Scientist: Which surface of the target, an anti-sigma factor antagonist from Catellatospora, does this nanobody cover?

The target sequence is: MSGTPAFEVRCRPGPDGVDVAVRGEIDLAVCDLLVAELRDAVKLGDPVVVDLAEVTFIDSTGVRALFEGYRAAEQIGHRLRVKNAHDWVARVLSITGVLDVLGAPEEADEAPGIRGGLAEPPGGAEPPRR

The starting nanobody, numbered sequentially along its chain, is: EVQLVESGGGLVQAGGSLGLSCSASGLTFSAVQMGWYRQAPGKQREFVARINIFGYTDYADTVKGRFTISRDNAKNTVYLQMNSLKPEDTAVYYCSSLYSDDSDYWGQGTLVTVSS

In silico complex, binder last:
Amino acid sequence: MSGTPAFEVRCRPGPDGVDVAVRGEIDLAVCDLLVAELRDAVKLGDPVVVDLAEVTFIDSTGVRALFEGYRAAEQIGHRLRVKNAHDWVARVLSITGVLDVLGAPEEADEAPGIRGGLAEPPGGAEPPRR
Amino acid sequence: EVQLVESGGGLVQAGGSLGLSCSASGLTFSAVQMGWYRQAPGKQREFVARINIFGYTDYADTVKGRFTISRDNAKNTVYLQMNSLKPEDTAVYYCSSLYSDDSDYWGQGTLVTVSS
């Protein structure tokens, strides 16, 4: 009850876009707050990257909240994507088809990039498309 | 028990149109992405189209502009309207309840033959 893991959103704007770290469970109790935070992040910069590494649960209201953030970005010509979804969260985003919209890497800028310095990260933490 | 049942396949002349439908049961239809795949004789199954729970669609390049996927959550049905058909569209078309290479559920398939 009062020991429920705290829901938290941290927004960090920077020169390369806005990082939004989300922690806890995304459900009806927090979906309005999450939508508001995502809309604000979208106005602060482009792209917005929502890090789901510390999200342990999501339901249909949470999926809708993430998608509303995506839509808000799209409306002003910005991009929003997610990363680091895992376990239950990754499965929910996959079977709803939302991950295909939110999880695509944008580095393709369509110019297979000349300089992007696409380092070979040791972990390969990009959300997989399986 | 999840069941996907395709219908609407048949023989059509090149340049013609054909509409496929897929009735789904045994799943929460409004909560899953739906898709269409096809398999021509001697070839691997290939992606055709998909539609997520919010109505966003994606198409294989070979069918863009000619095919339209849609869904009716009230009828638990997904559709594929195929226009400007070509002989290379000849295949068995499969409905799927998940996307990517490893969809969980598939229908029996419906044969579409496009004659030249």
């Amino acid at each position: 009850m009062s020991g429920t893991p705290a829901f938290e959103v941290r927004c960090r704007p920077g020169p390369d876009g806005v990082d939004v770290a989300v922690r806890g469970e995304i459900d009806l109790a927090v979906c309005d707050l999450l939508v508001a935070e995502l809309r604000d992040a979208v106005k602060l910069g482009d792209p917005v990257v929502v890090d789901l590494a510390e999200v342990t649960f999501i339901d249909s209201t949470g999926v809708r909240a993430l998608f509303e953030g995506y839509r808000a970005a799209e409306q002003i010509g910005h991009r929003l994507r997610v990363k680091n979804a895992h376990d239950w969260v990754a499965r929910v985003l996959s079977i709803t088809g939302v991950l295909d919209v939110l999880g695509a890497p944008e580095e393709a800028d369509e110019a297979p990039g000349i300089r992007g310095g696409l380092a070979e990260p040791p972990g390969g933490a990009e959300p997989p498309r399986r | 028990e999840v069941q996907l049942v395709e219908s609407g396949g048949g023989l059509v002349q090149a340049g013609g149109s054909l509409g496929l439908s897929c009735s789904a049961s045994g799943l929460t239809f409004s909560a899953v992405q739906m898709g269409w795949y096809r398999q021509a004789p001697g070839k691997q199954r290939e992606f055709v189209a998909r539609i997520n729970i919010f109505g966003y669609t994606d198409y294989a390049d070979t069918v863009k502009g000619r095919f339209t996927i849609s869904r009716d959550n009230a009828k638990n049905t997904v559709y594929l309207q195929m226009n400007s058909l070509k002989p290379e569209d000849t295949a068995v078309y499969y409905c799927s309840s998940l996307y990517s290479d490893d969809s969980d559920y598939w229908g029996q398939g419906t044969l579409v033959t496009v004659s030249s």

Colleague: It covers a largely hydrophobic helical patch, including target residues V63, F67, I95 and V98, along with the loop residue G97 and the acidic D100. All structures and binding changes here are computed, not measured.

Scientist: In the binder's CDR2, Y56 rests against target F67, Y70 and V101 and hydrogen-bonds to E74. Verdict on Y56V?

Colleague: Beneficial, by prediction, so it becomes the current lead. Valine keeps only F67 and V101, and the pose shifts. A compact side chain may let the loop settle more comfortably.

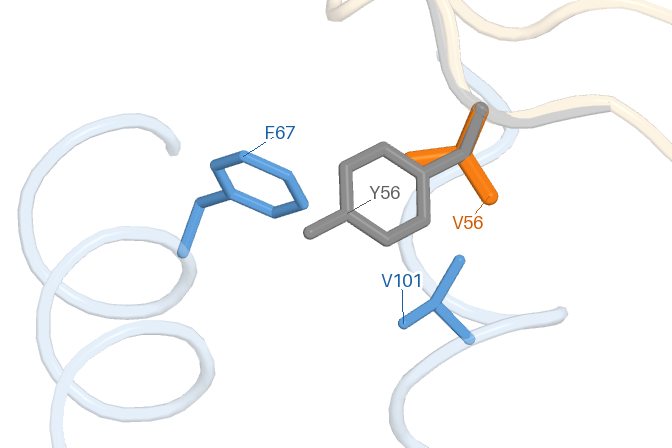
Y56V overlaid near target F67 and V101, with the old side chain gray, the new one orange and target residues blue. Here and below, any dashes link polar atoms that lie close in one sampled model; the text counts only contacts that most of the models share.

Scientist: Binder R50 forms a salt bridge with target D100 and lies near the like-charged R115. In CDR3, S100 has a backbone hydrogen bond to target R91. Does R50W with S100Q impair binding?

Colleague: Yes, predicted binding is severely impaired, and no reliable complex emerges. Tryptophan cannot replace the salt bridge, though either mutation could be responsible.

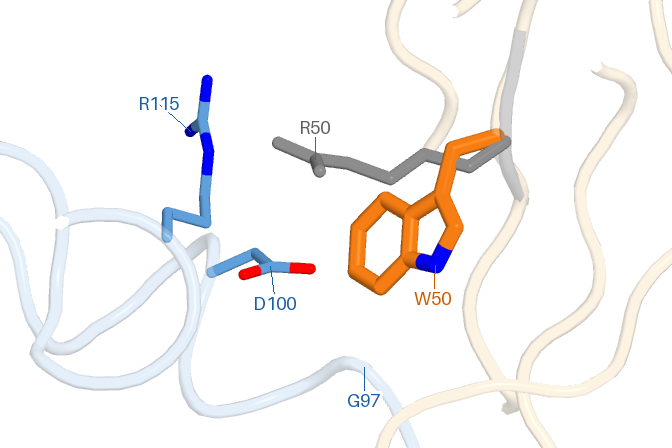
R50W overlaid on the earlier pose, near target G97, D100 and R115.

Scientist: Binder I53 lies against target T96, their backbones hydrogen-bonded, while D104 has no lasting contact. What does I53A with D104Y do to affinity?

Colleague: Reduces it, in the model. Alanine keeps the T96 contacts and tyrosine grazes target I114 and P127, but binder Q33 loses a hydrogen bond to target D100, and R50 packs less against it. That loosening may be the cost.

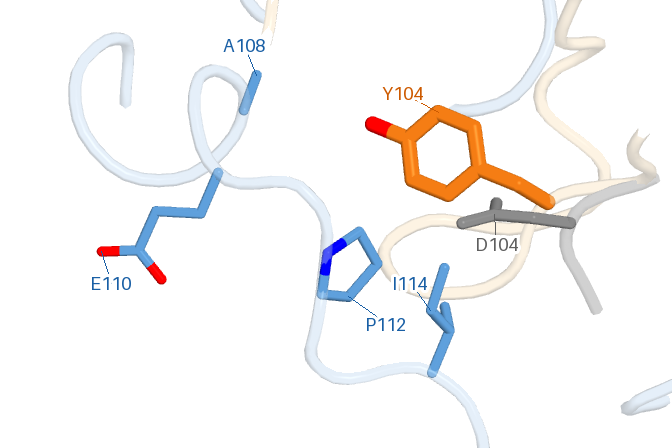
D104Y overlaid near target A108, E110, P112 and I114.

Scientist: From the same two residues, what is the verdict on I53M with D104N?

Colleague: Predicted to be detrimental. The pose shifts, methionine retains the T96 contacts and asparagine finds no steady partner. The contacts offer no clear explanation.

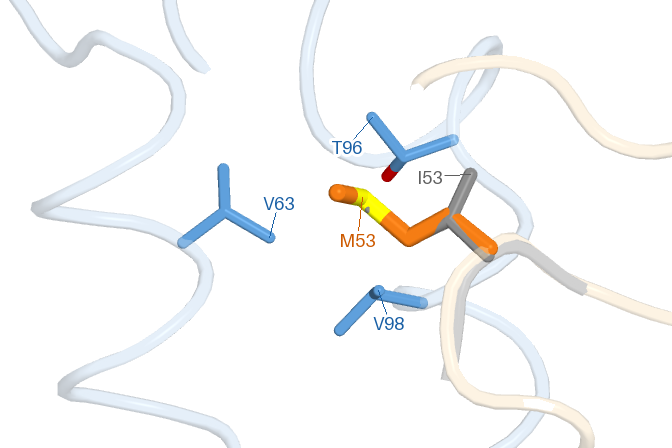
I53M overlaid near target V63, T96 and V98.

Scientist: Binder N52 sits against target G97 and hydrogen-bonds to its backbone. Does N52L impair binding?

Colleague: Yes, heavily, according to the prediction, with no dependable pose. Leucine is similar in size, but its side chain cannot form that hydrogen bond.

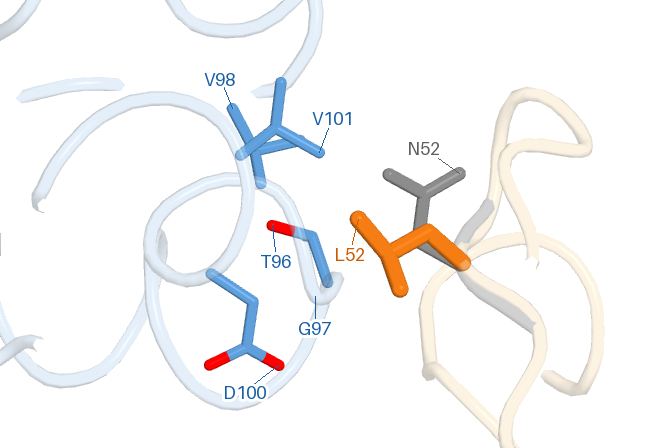
N52L overlaid on the earlier pose, near target T96, G97, V98 and D100.

Scientist: And what does N52F, at that same G97 contact, do to affinity?

Colleague: Sharply reduces predicted affinity, again leaving the placement uncertain. Both replacements are nonpolar, which suggests that the backbone exposed at glycine needs a polar partner.

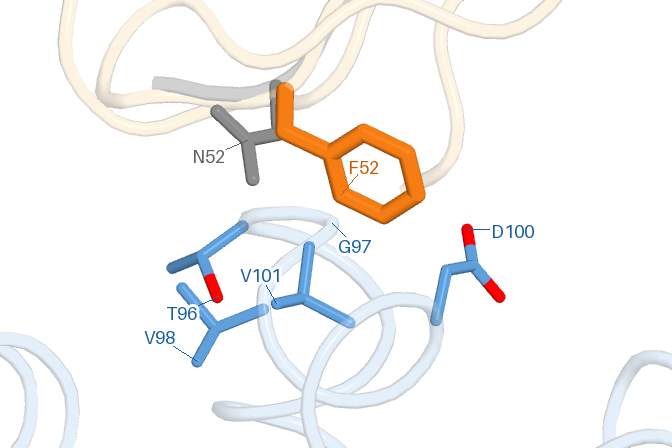
N52F overlaid on the earlier pose, near target T96, G97, V98 and D100.

Scientist: Back to binder I53, against target T96. Verdict on I53L alone?

Colleague: Strongly detrimental in the model, which finds no convincing pose. Leucine, alanine and methionine all lack isoleucine's branch next to the backbone, which may steady this loop. That doesn't explain why leucine fares worst.

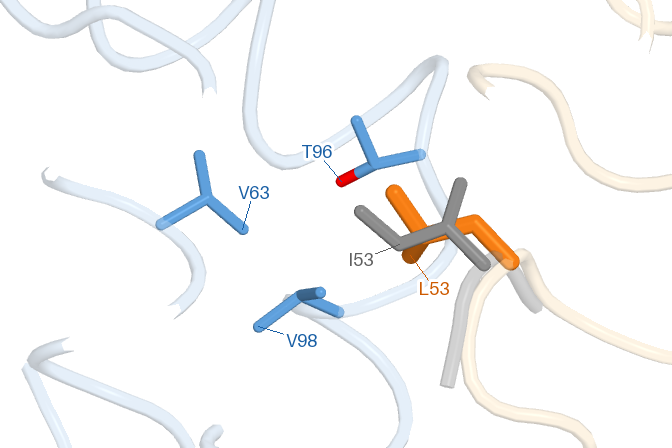
I53L near target V63, T96 and V98.

Scientist: L98 in the binder's CDR3 leans on target I95. Does L98P impair binding?

Colleague: No, it improves predicted binding and joins Y56V in the current lead. Proline still meets I95, and in the shifted pose binder Y99 gains a backbone hydrogen bond to target R91. The ring may hold the loop in a useful shape.

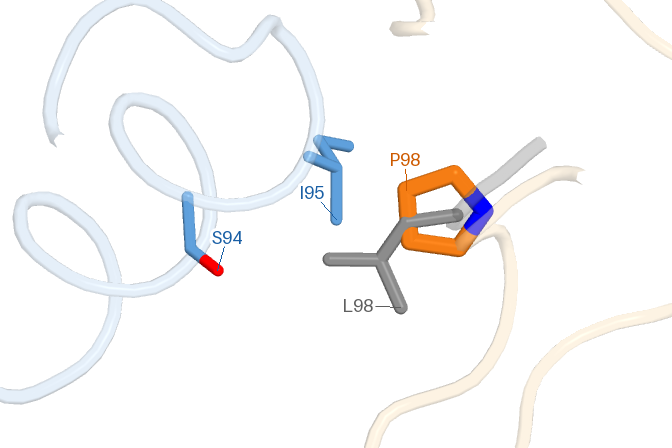
L98P near target S94 and I95.

Scientist: Binder F54 nestles among target V63, R64, F67 and V98. What does F54L do to affinity?

Colleague: Greatly reduces it, by prediction. Leucine no longer reaches V63, R50 loses its packing against target D100, and Y99 loses its bond to R91. A smaller side chain probably underfills the site, unsettling the wider interface.

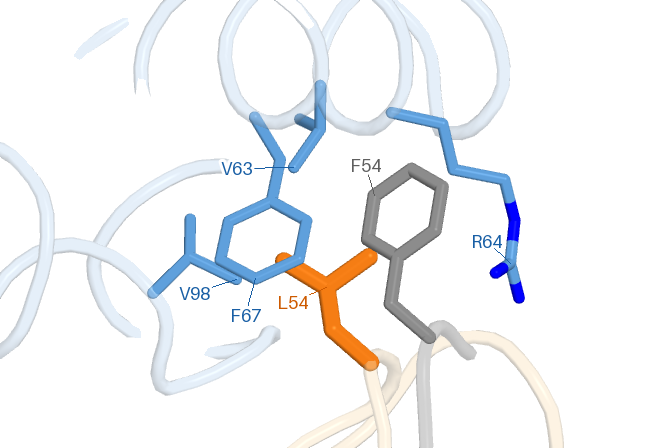
F54L near target V63, R64, F67 and V98.

Scientist: Binder R50 pairs with target D100, and Y99 has that backbone bond to R91. Verdict on R50F with Y99E?

Colleague: Highly detrimental, as modelled, with no trustworthy pose. Removing the salt bridge is again a plausible cause, but the new glutamate may also contribute.

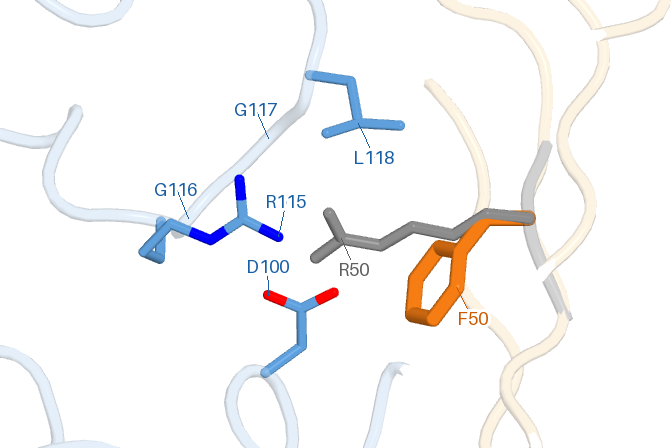
R50F overlaid on the earlier pose, near target D100, R115 and L118.

Scientist: Returning to binder F54 and its pocket of V63, R64, F67 and V98, does F54T impair binding?

Colleague: Yes, the predicted loss is large, and the complex becomes uncertain. Threonine is smaller and more polar than leucine, so both results suggest a need for a broad hydrophobic ring.

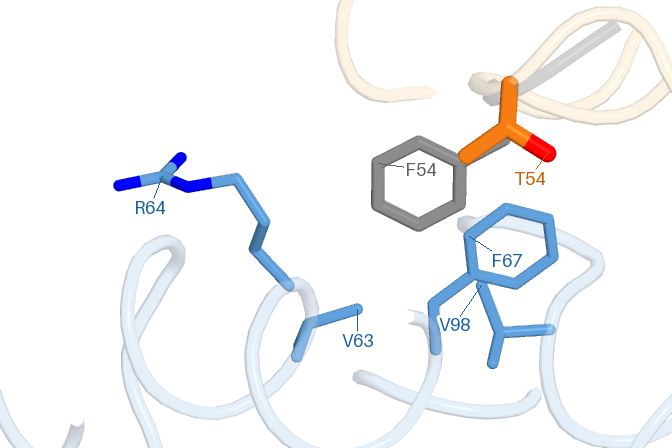
F54T overlaid on the earlier pose, near target V63, R64, F67 and V98.

Scientist: Binder D101 touches target R91 and forms a salt bridge with it. What does D101T do to affinity?

Colleague: Leaves it about the same in the model, so the current lead stays. The pose shifts and threonine has no stable contact. This salt bridge appears dispensable.

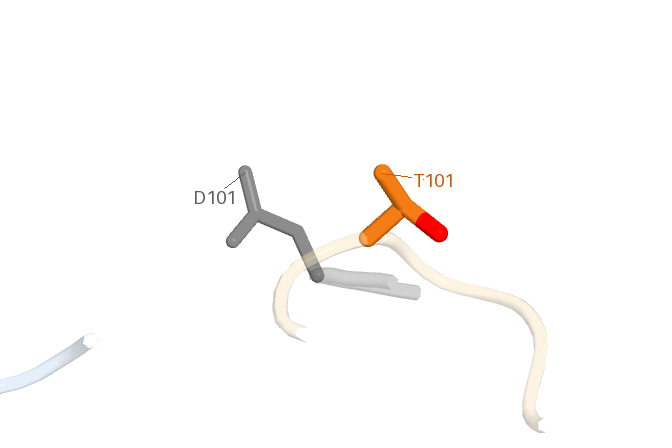
D101T overlaid, with no target residue close enough to draw.

Scientist: Q33 in the binder's CDR1 bonds backbone to backbone with target I95, touches G97 and hydrogen-bonds to D100. Binder S100 just brushes R91. Verdict on Q33H with S100W?

Colleague: Predicted to be very detrimental, with no credible pose. Histidine may not reproduce glutamine's reach, or tryptophan may crowd the interface. The pair doesn't distinguish these possibilities.

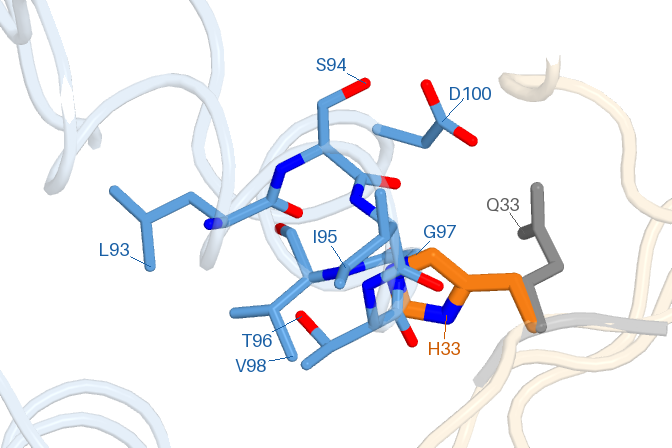
Q33H overlaid on the earlier pose, near target I95, G97 and D100.

Scientist: Neither S103 nor D104 in the binder holds a steady target contact. Does S103G with D104N impair binding?

Colleague: No, predicted binding improves, and both enter the current lead. Glycine makes no lasting contact, but asparagine now rests on target P122. Added flexibility and the removal of a charge may help CDR3 meet that proline-rich loop. D104N also appeared in the weaker I53M mutant, so neither mutation earns the credit alone.

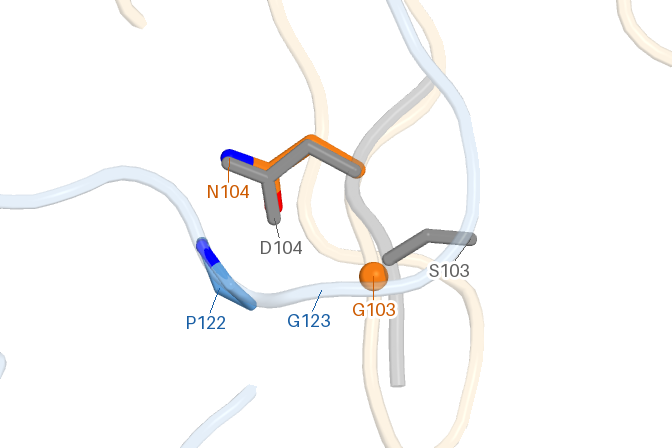
S103G and D104N overlaid near target P122 and G123.

Scientist: In the current lead, V56 touches target F67 and V101, while binder D101 no longer has a steady partner. What does V56Y with D101Y do to affinity?

Colleague: Reduces the predicted affinity substantially. Y56 regains target Y70 and E74, Y101 lies against R91, and binder S100 gains a backbone bond to R91. The pose shifts too, so the extra contacts may come at the expense of overall fit.

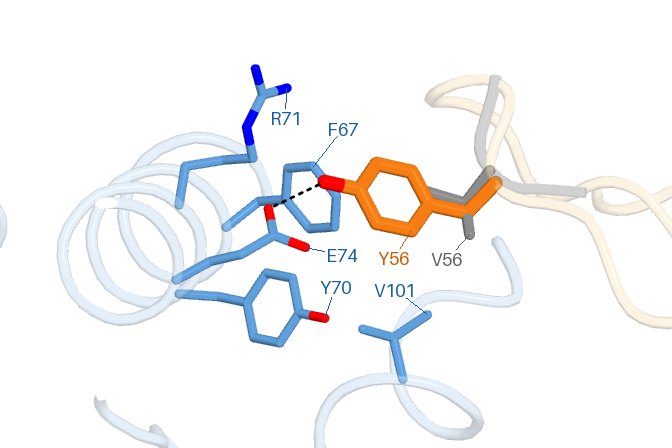
V56Y near target F67, Y70, E74 and V101.

Scientist: What is the verdict on D101Y alone, replacing that unpartnered aspartate?

Colleague: Detrimental by prediction, though less so than the pair, which suggests that restoring Y56 adds its own cost. Y101 only skims target R91. Since threonine was tolerated here in an earlier lead, bulk may be the problem.

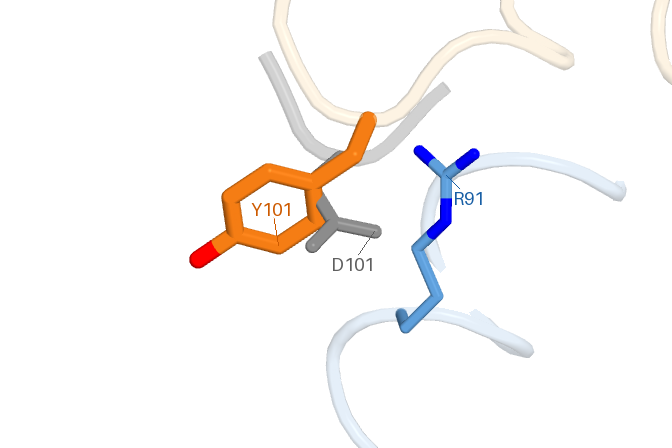
D101Y near target R91.

Scientist: Binder R50 still packs against target D100 and forms the salt bridge. Does R50G by itself impair binding?

Colleague: Yes, predicted binding is badly impaired. Glycine only grazes target L118, and binder Q33 trades its D100 hydrogen bond for contacts with S94, T96 and L118. This isolates position 50 and suggests that arginine anchors the polar contacts around D100.

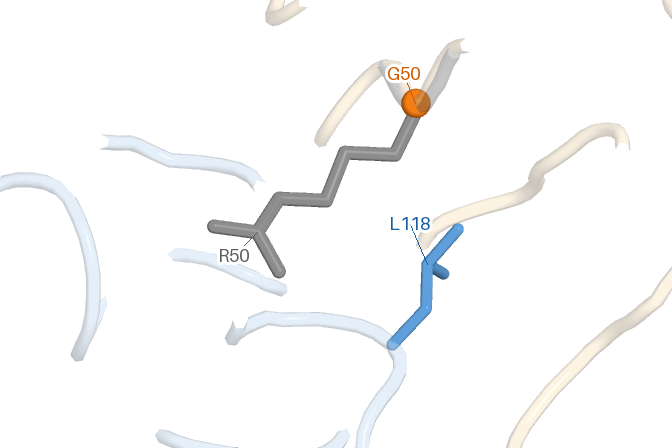
R50G overlaid near target L118.

Scientist: A31 in the binder's CDR1 lightly touches target I95 and T96. What does A31N do to affinity?

Colleague: Leaves predicted affinity essentially unchanged, so it isn't kept. Asparagine adds only a faint contact with target S60, as might be expected at the rim of an interface.

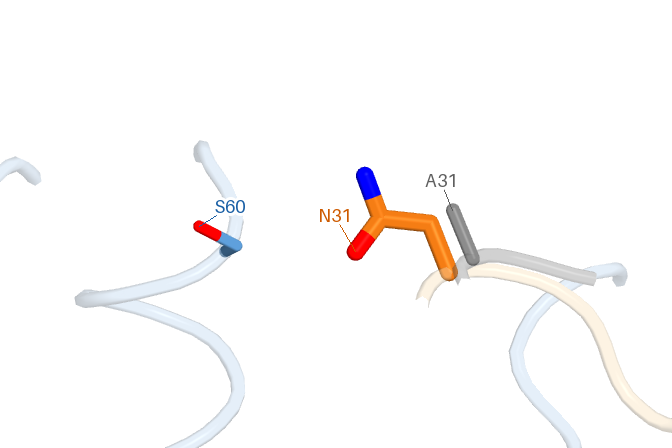
A31N near target S60.

Scientist: Which design is best overall?

Colleague: The one carrying Y56V, L98P, S103G and D104N. Its predicted binding is far better than the start's, and its interface is confidently modelled.

Its sequence is: EVQLVESGGGLVQAGGSLGLSCSASGLTFSAVQMGWYRQAPGKQREFVARINIFGVTDYADTVKGRFTISRDNAKNTVYLQMNSLKPEDTAVYYCSSPYSDDGNYWGQGTLVTVSS

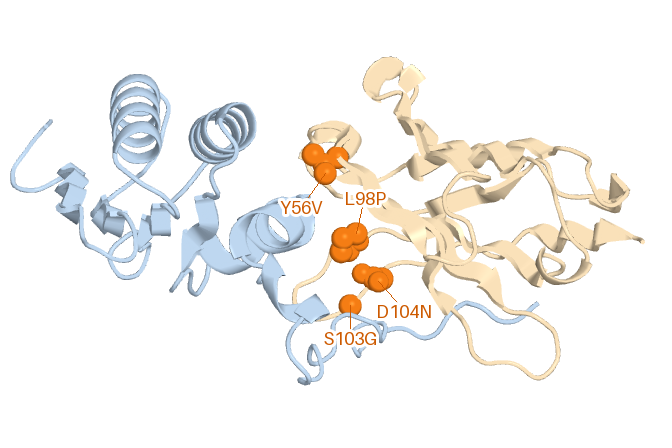
The final complex, with the target pale blue, the binder pale orange and side chains that differ from the start as orange spheres.

Scientist: So what does this target want from a binder?

Colleague: The predictions favor a precisely fitted CDR2. They call for a large aromatic at binder position 54 against target V63, R64, F67 and V98, isoleucine at 53 against T96 and V98, and a compact valine at 56 against F67 and V101. On the polar side, they favor N52 bonding to the backbone of target G97 and R50 pairing with target D100. Binder Q33 also bonds to D100 and the I95 backbone, though its role is never isolated.

In CDR3, they favor proline at 98 against target I95, and G103 with N104 beside target P122. Binder framework residues R45 and W106 also meet target P127, but their contribution is untested.

They argue against removing the arginine at binder position 50, putting hydrophobic side chains at 52, swapping isoleucine for leucine at 53, shrinking 54, or placing tyrosine at 56 or 101. Extra contacts alone do not ensure better predicted binding.